Designing a nanobody against a DPS protein

The target is a DPS protein from Herelleviridae sp. The site combines a loop, whose backbone is available for hydrogen bonding, with neighbouring helices that carry many charged side chains.

Target sequence: MHVHTGLSTEEEDKSAKLLNSLLADHFTLLLKTWQFHWNVVGDSFGSYHEAMLKLYEAEIERVDDVAERIRALGKRPLGSMDAMLTSTTILEFSMGEKVPEALKMWEIIRDDWDHVIQRIREIHGQIPEKDLATLNFLEDMIEAMEKEAWMNRSYTATSSQV

Starting nanobody: QVQLQESGGGLVQAGGSLRLSCAASGRSLDGFLVGWFRKAPGKEREFVAAIYVFRGKTYYADSVKGRFAFSRDNAKNTVYLQMNSLKPEDTAVYYCVATRKISDDLSDLSLYPYWGQGTQVTVSS

Folding the sequences together gives this model.
């Protein structure tokens, strides 16, 4: 479907393809952070559980926001687990026999946020210059996620200097 | 689906070096954790090392830290494991492995659905 808002079909297709790869990354982050929220244990459980809740709720919103930006371009977002897994650059987390320590969960979250921020920058550099709305959308997302990345890193800081 | 092909094994004297290659076809390795396991006669398969290709983040078994190092050639969809200061106990068949998953136990064989055929490394003396 072509919309008549001032972009060519080729520009719409390029933006949508790039956004679909980002959609898959956010969907994978959603599951990982939600899984950690379900399973986190330890003496800081209350604060960790709540912090992870805020992160996966932000990812729900980002998944929806990316999908709707794709729709605004007149294109269809990915809509199956298989398509998400094929497109994502994020590693899924495989829970072993024991729940990992909360520090390990936070290290994974830290690394994944850094990963997606780099992905957004790479995608941004490929978006057609005339797709101003997609460029702005991605810039706003980087700003929000960099703030979260700082907060996430703080859970991995060397507070264990005892 | 990804298919993995190892190369670079062989015979070397203790203290020597070898470079293993793992070339992939079917899919880009950027979305994968790629690693090596080894099997010596009479022993179980043992985790050696892994790399999260996109991030360049590496993981090494304690027995190989400081001696083994990863590098990659994205254009050839290939990762390399440089093995230095080889010891007789490094003698094994080395298998390239790949997965789309991370875990707190990278030595778990079930983490890795994709395996190469194996390449023999023999360290004499």
């Amino acid at each position: 479907m072509h919309v008549h808002t001032g972009l060519s079909t080729e520009e719409e297709d390029k933006s949508a393809k790039l956004l679909n790869s980002l959609l898959a990354d956010h969907f994978t982050l959603l599951l990982k952070t939600w899984q950690f929220h379900w399973n986190v244990v330890g003496d800081s459980f209350g604060s960790y559980h709540e912090a992870m809740l805020k992160l996966y709720e932000a990812e729900i919103e980002r998944v929806d926001d990316v999908a709707e930006r794709i729709r605004a371009l007149g294109k269809r977002p990915l809509g199956s687990m298989d398509a998400m897994l094929t497109s994502t650059t994020i590693l899924e987390f495989s829970m072993g026999e024991k729940v990992p320590e909360a520090l390990k969960m936070w290290e994974i979250i830290r690394d994944d946020w850094d990963h997606v921020i780099q992905r957004i920058r790479e995608i941004h550099g490929q978006i057609p210059e005339k797709d101003l709305a997609t460029l702005n959308f991605l810039e706003d997302m980087i700003e929000a996620m960099e703030k979260e990345a700082w907060m996430n890193r703080s859970y991995t800081a060397t507070s264990s200097q005892v | 689906q990804v298919q993995l092909q190892e190369s670079g094994g062989g015979l070397v004297q203790a203290g020597g070096s070898l470079r293993l290659s793992c070339a992939a076809s079917g899919r880009s390795l950027d979305g994968f954790l790629v690693g090596w396991f080894r099997k010596a006669p009479g022993k179980e398969r043992e985790f050696v090392a892994a790399i999260y290709v996109f991030r360049g983040k590496t993981y090494y078994a304690d027995s190989v830290k400081g001696r083994f190092a990863f590098s990659r050639d994205n254009a050839k969809n290939t990762v390399y494991l440089q093995m230095n200061s080889l010891k007789p106990e490094d003698t094994a068949v080395y298998y390239c492995v790949a997965t789309r998953k991370i875990s707190d136990d990278l030595s778990d064989l079930s983490l890795y659905p994709y395996w190469g055929q194996g390449t023999q490394v023999t360290v004499s003396s």

All structures and outcomes here are computed predictions, and none has been tested experimentally. Numbering is sequential along each chain rather than by an antibody scheme, and substitutions are always in the binder.

Initially, the binder's CDR1 loop meets target Thr86 and Leu91, CDR2 lies against the helix bearing target Asp111 and His115, and CDR3 pairs its backbone with target Glu92 and Ser94. Each candidate is built on and compared with the working design, the best so far.

Tyr52Phe is predicted to leave binding about the same. The ring still rests against target Leu91 and His115, but without its hydroxyl it loses hydrogen bonds to His115 and the Thr89 backbone. These bonds appear to add little, and the starting design stays.

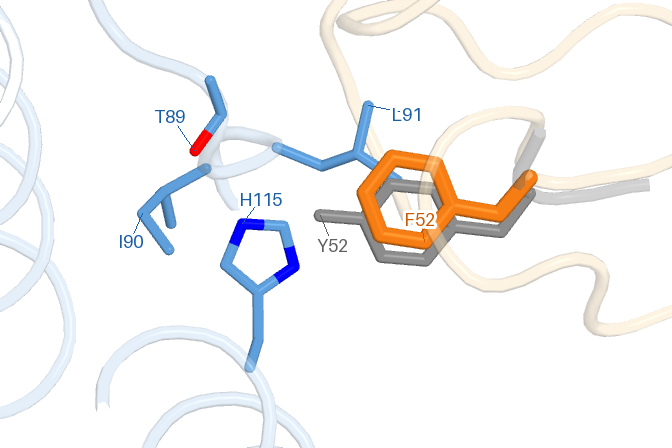
Tyr52Phe near target Thr89, Leu91 and His115, with the old side chain gray, the new one orange and target residues blue. Only one of the repeated predictions is pictured each time, with dashes for its possible hydrogen bonds; the text counts only contacts that most of the models share.

Tyr52Phe + Arg55Asp also makes no appreciable predicted difference and is set aside. Arg55 touches target His115 and bonds to the Asp111 backbone, whereas the shorter aspartate finds no lasting partner. The arginine's contacts seem dispensable in this setting.

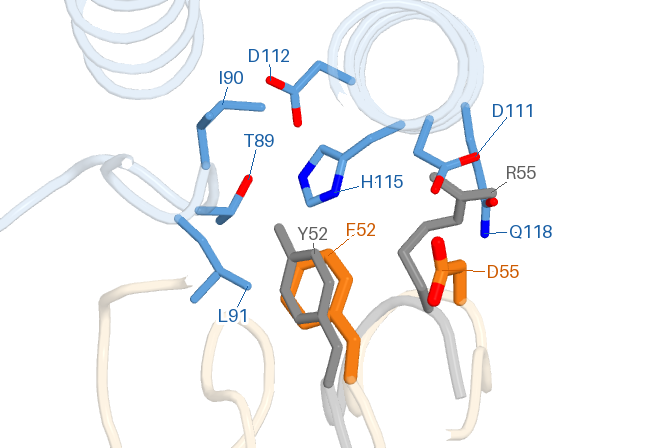
Tyr52Phe + Arg55Asp near target Leu91, Asp111 and His115.

With Arg27Tyr + Ser103Leu, predicted binding holds level, so neither is kept. Tyr27 lies against target Thr86 instead of bonding to its backbone, and Leu103 loses serine's contact with target Ser94. Gains elsewhere, including a hydrogen bond from binder Lys101 to that Ser94, may compensate.

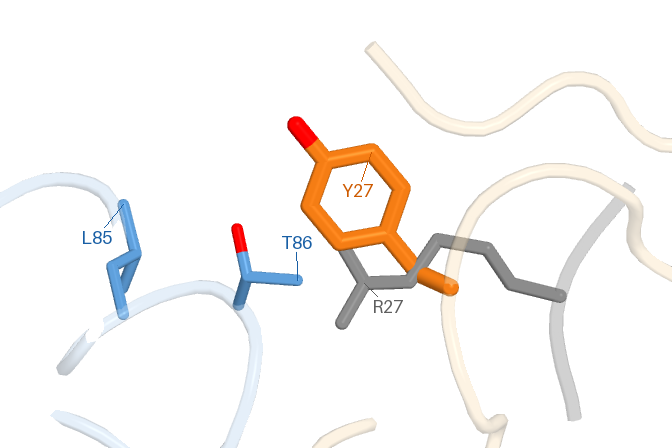
Arg27Tyr beside target Leu85 and Thr86.

Arg100Gln is predicted to strengthen binding and enters the working design. Glutamine gives up arginine's bond to the target Thr88 backbone, keeps those to the Leu85 and Glu92 backbones, and settles against Leu85. A shorter, neutral hydrogen-bond donor may fit this loop better.

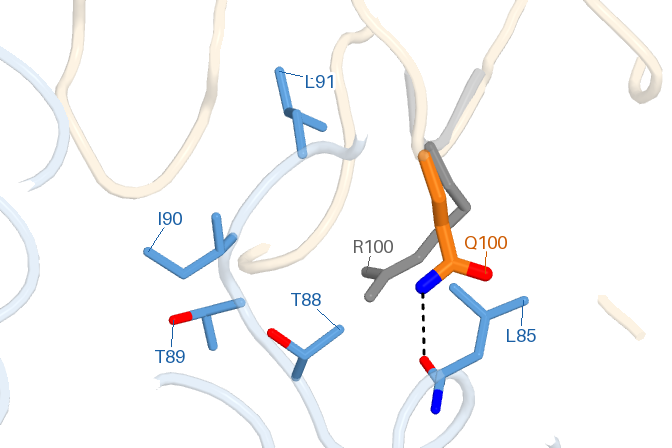
Arg100Gln beside target Leu85 and Thr88.

Asp104Tyr is predicted to weaken binding greatly and is discarded. The aspartate only grazes target Phe93, Pro100 and Lys104. The variant cannot be placed reliably on the target, so crowding by the large ring is only a conjecture.

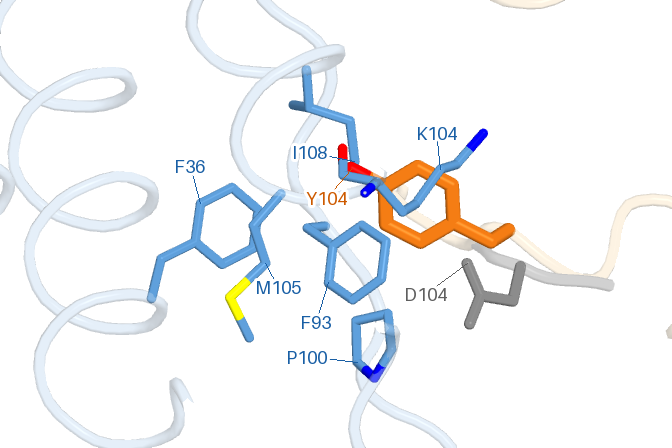
Asp104Tyr laid onto the earlier design's pose, near target Phe93, Pro100 and Lys104.

Predicted binding weakens with Arg55Lys + Ile102Leu + Ser103Asp, which is dropped. Leu102 preserves the backbone pairing and additionally reaches target Ile108, but Asp103 loosens contact with target Ser94. Lys55 retains only packing against target Asp111, and binder Lys57 loses its salt bridge there. No single substitution can be blamed.

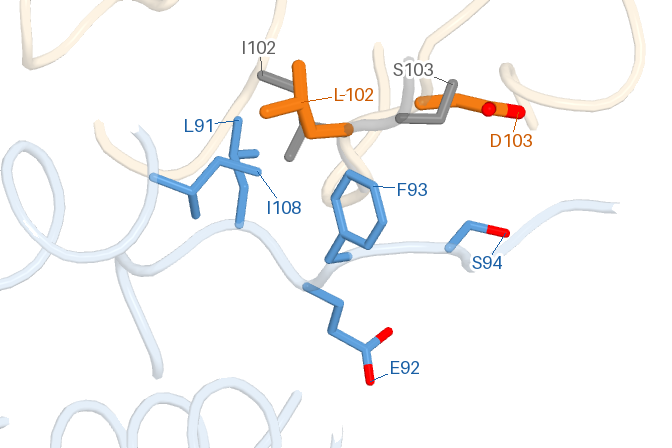
Ile102Leu + Ser103Asp near target Leu91, Phe93, Ser94 and Ile108.

Asp30Asn + Lys57Glu + Leu111Phe is predicted to be roughly neutral and is not adopted. Asn30 stays peripheral, while Glu57 replaces a salt bridge to target Asp111 with a like-charge encounter. Closer contact between Phe111 and target Ser94, and a new bridge from binder Arg55 to target Asp112, may offset this.

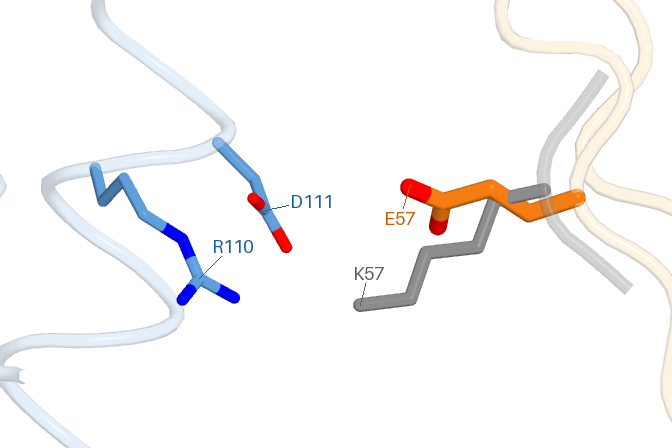
Lys57Glu beside target Arg110 and Asp111.

Gln100Asp is predicted to weaken binding, so glutamine stays. Aspartate's side chain cannot donate a hydrogen bond to the target Leu85 backbone, loses the packing there, and brings negative charge near target Glu92. These costs apparently outweigh a new salt bridge between that glutamate and binder Lys101.

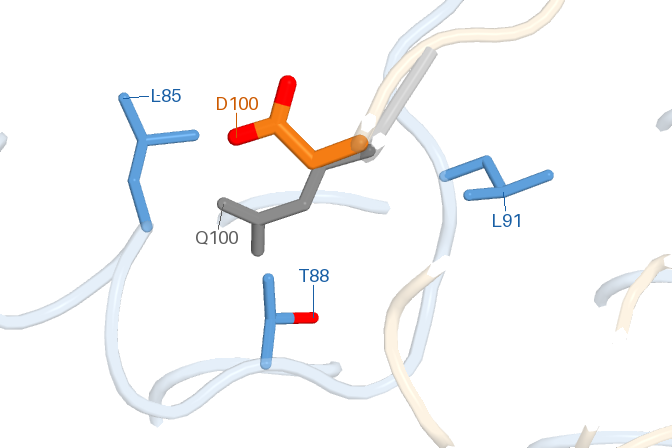
Gln100Asp near target Leu85, Thr88 and Leu91.

Leu33Val + Ser103Asn leaves predicted binding much as it was, and the working design stands. Valine still reaches target Leu91, while asparagine only brushes target Ser94 and Phe93. Binder Tyr52 loses its hydrogen bonds, again suggesting that they matter little.

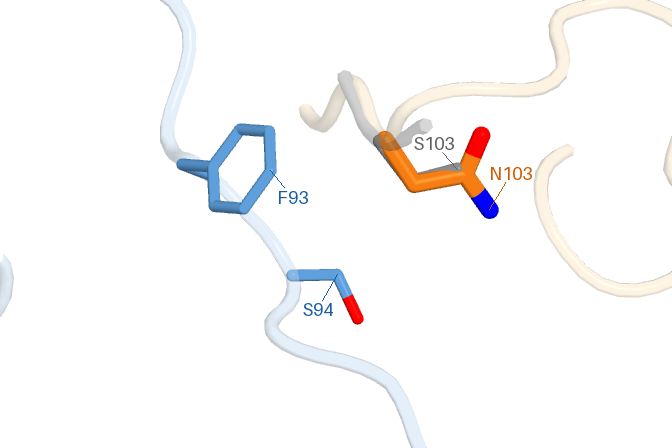
Ser103Asn beside target Phe93 and Ser94.

Phe54Val + Asp104Leu is predicted to strengthen binding, and both are carried forward. Valine keeps contact with target His115 but gives up Gln118, Arg119 and Glu122. Leu104 packs against target Pro100 and Lys104, which aspartate hardly reached. Leucine plausibly suits the proline ring and lysine's hydrocarbon stem, although its effect is not isolated.

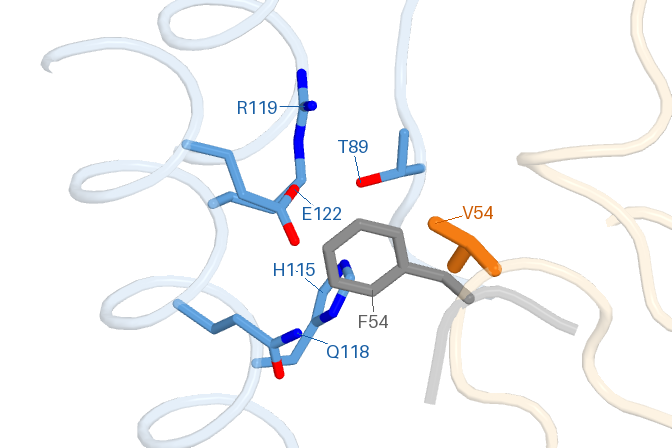
Phe54Val near target His115, Gln118, Arg119 and Glu122.

For Arg27Gln + Gly31Leu + Lys101Phe, the prediction is weaker binding, and none is retained. Gln27 loses arginine's bonds to the backbone of target Leu85 and Thr86, Leu31 merely skims the loop, and Phe101 adds contact with target Glu92. The lost bonds or the loss of glycine's flexibility could be responsible.

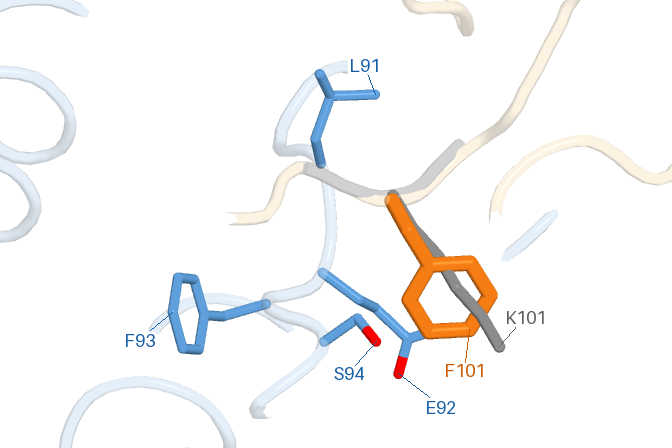
Lys101Phe beside target Glu92 and Ser94.

Tyr52Glu + Val54Phe + Ser103Ala is predicted to strengthen binding and becomes the working design. Glu52 still touches target Leu91, without tyrosine's bond to the Thr89 backbone, and Ala103 has less contact with target Ser94. Phe54 regains target Gln118, Arg119 and Glu122, while binder Arg55 forms a salt bridge with target Asp111. Fuller engagement of the helix may explain the gain, but the credit belongs to the set.

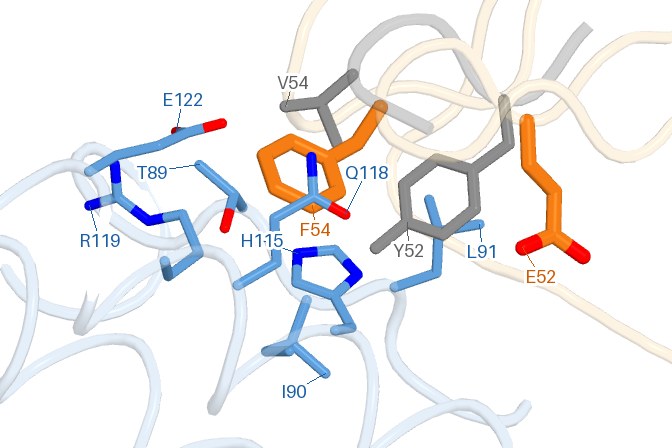
Tyr52Glu + Val54Phe near target Leu91, His115, Arg119 and Glu122.

Gly31Pro + Glu52Lys sharply weakens predicted binding and is rejected. Pro31 gains packing against target Thr89, and Lys52 bridges to target Asp111, while binder Arg55 shifts from that partner to target Asp114. The contacts do not readily explain so large a loss; proline's rigidity or crowded positive charges in CDR2 may contribute.

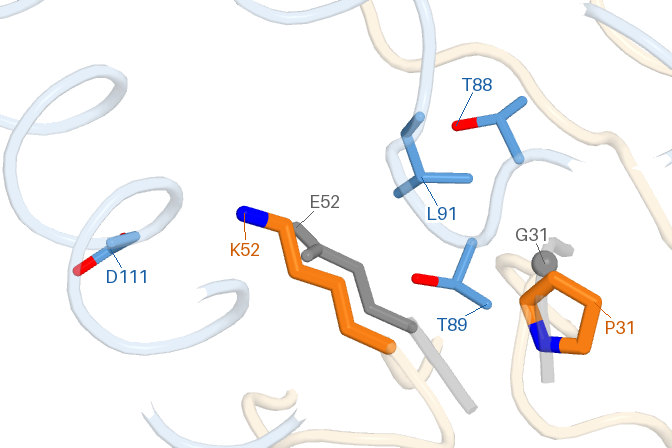
Gly31Pro + Glu52Lys near target Thr89, Leu91 and Asp111.

Arg27Tyr + Phe32Val + Phe54Ile is predicted to weaken binding and is left behind. Tyr27 and Val32 preserve their predecessors' contacts. Ile54 touches target Thr89 and His115 but loses the ring's reach along the helix, and binder Arg55 and Lys57 lose their bridges to target Asp111. This suggests that the cost lies in CDR2.

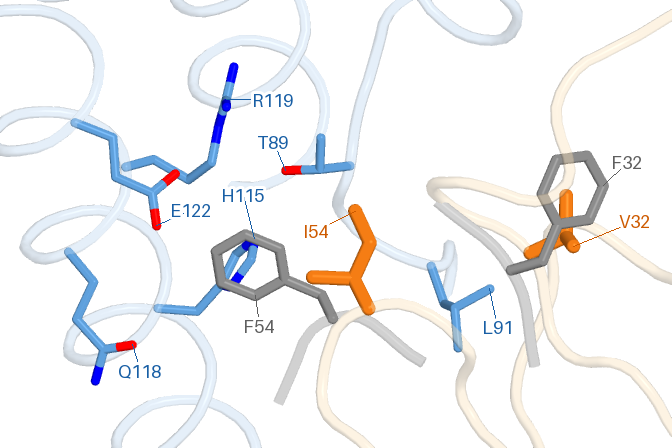
Phe32Val + Phe54Ile near target Thr89, Leu91 and His115.

Leu33Ile + Phe54His + Thr99Met brings a large predicted weakening, so the working design is unchanged. Ile33 still meets target Leu91, and Met99 remains marginal. The smaller, more polar His54 keeps target His115 and bonds to Gln118, but loses Arg119 and Glu122. Valine lost those too in an improved design, so this alone is unlikely to explain the drop.

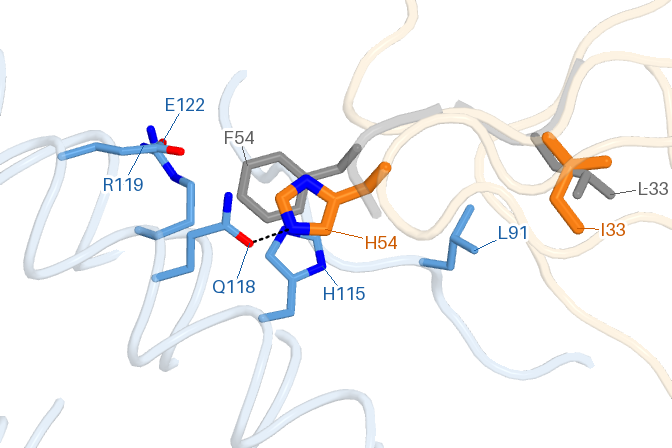
Leu33Ile + Phe54His near target Leu91, His115 and Gln118.

Thr99Ser + Lys101Ser has little predicted effect and is not taken up. Ser99, like threonine, scarcely reaches target Leu91, and Ser101 trades contact with target Ser94 for Glu92. Binder Lys57 loses its salt bridge, which seems not to be essential.

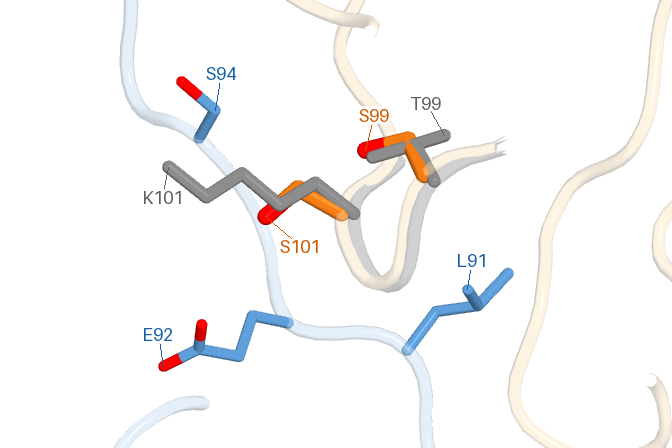
Thr99Ser + Lys101Ser near target Leu91, Glu92 and Ser94.

Leu111Lys is predicted to weaken binding, so leucine remains. Lysine packs against and hydrogen-bonds to target Ser94, which leucine only grazed, while binder Lys101 loses its contact there. The new bond may not repay that loss and the cost of partly shielding a charge from water.

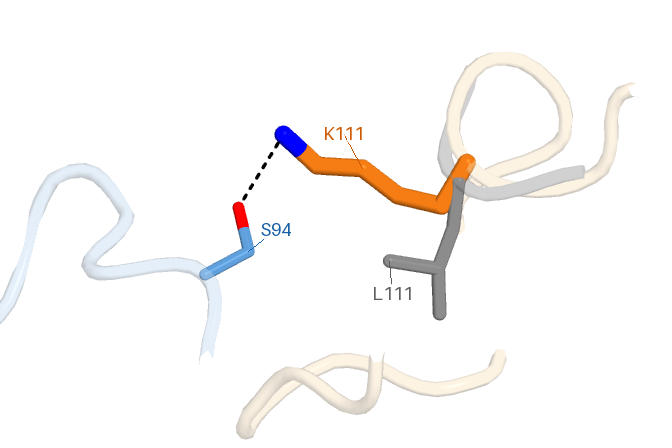
Leu111Lys beside target Ser94.

The best design overall carries Tyr52Glu + Arg100Gln + Ser103Ala + Asp104Leu, with Phe54 restored. Its interface is modelled with confidence, and it is predicted to bind far more strongly than the starting nanobody.

Final sequence: QVQLQESGGGLVQAGGSLRLSCAASGRSLDGFLVGWFRKAPGKEREFVAAIEVFRGKTYYADSVKGRFAFSRDNAKNTVYLQMNSLKPEDTAVYYCVATQKIALDLSDLSLYPYWGQGTQVTVSS

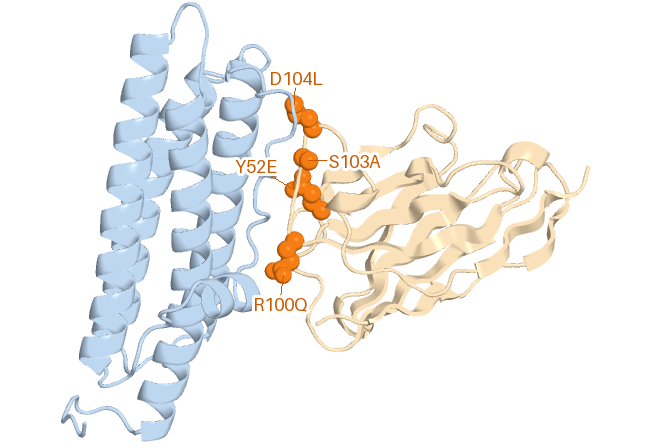
The final complex, with the target pale blue, the binder pale orange and side chains that differ from the start as orange spheres.

The predictions favor a binder whose CDR3 pairs with the backbone of target Glu92 and Ser94, with binder Ile102 against target Leu91 and Phe93. The clearest preference is at binder position 100, where the neutral donor glutamine outperforms both arginine and aspartate. At binder position 104, the best design presents leucine, a medium-sized aliphatic side chain, to target Pro100 and Lys104.

In CDR2, the favored combination places Glu52 against target Leu91, the aromatic Phe54 along the target helix from His115 to Glu122, and a positive Arg55 by target Asp111. These preferences rest on grouped substitutions and are less certain. In CDR1, Arg27 holds the target Thr86 backbone and the hydrophobic Leu33 meets target Leu91.

The predictions argue against tyrosine at binder position 104, aspartate at 100 and lysine at 111. They also counsel caution with replacing binder Gly31 or introducing Lys52 or His54, each seen only in combinations that fared worse. An extra hydrogen bond or salt bridge does not by itself ensure stronger predicted binding at this site.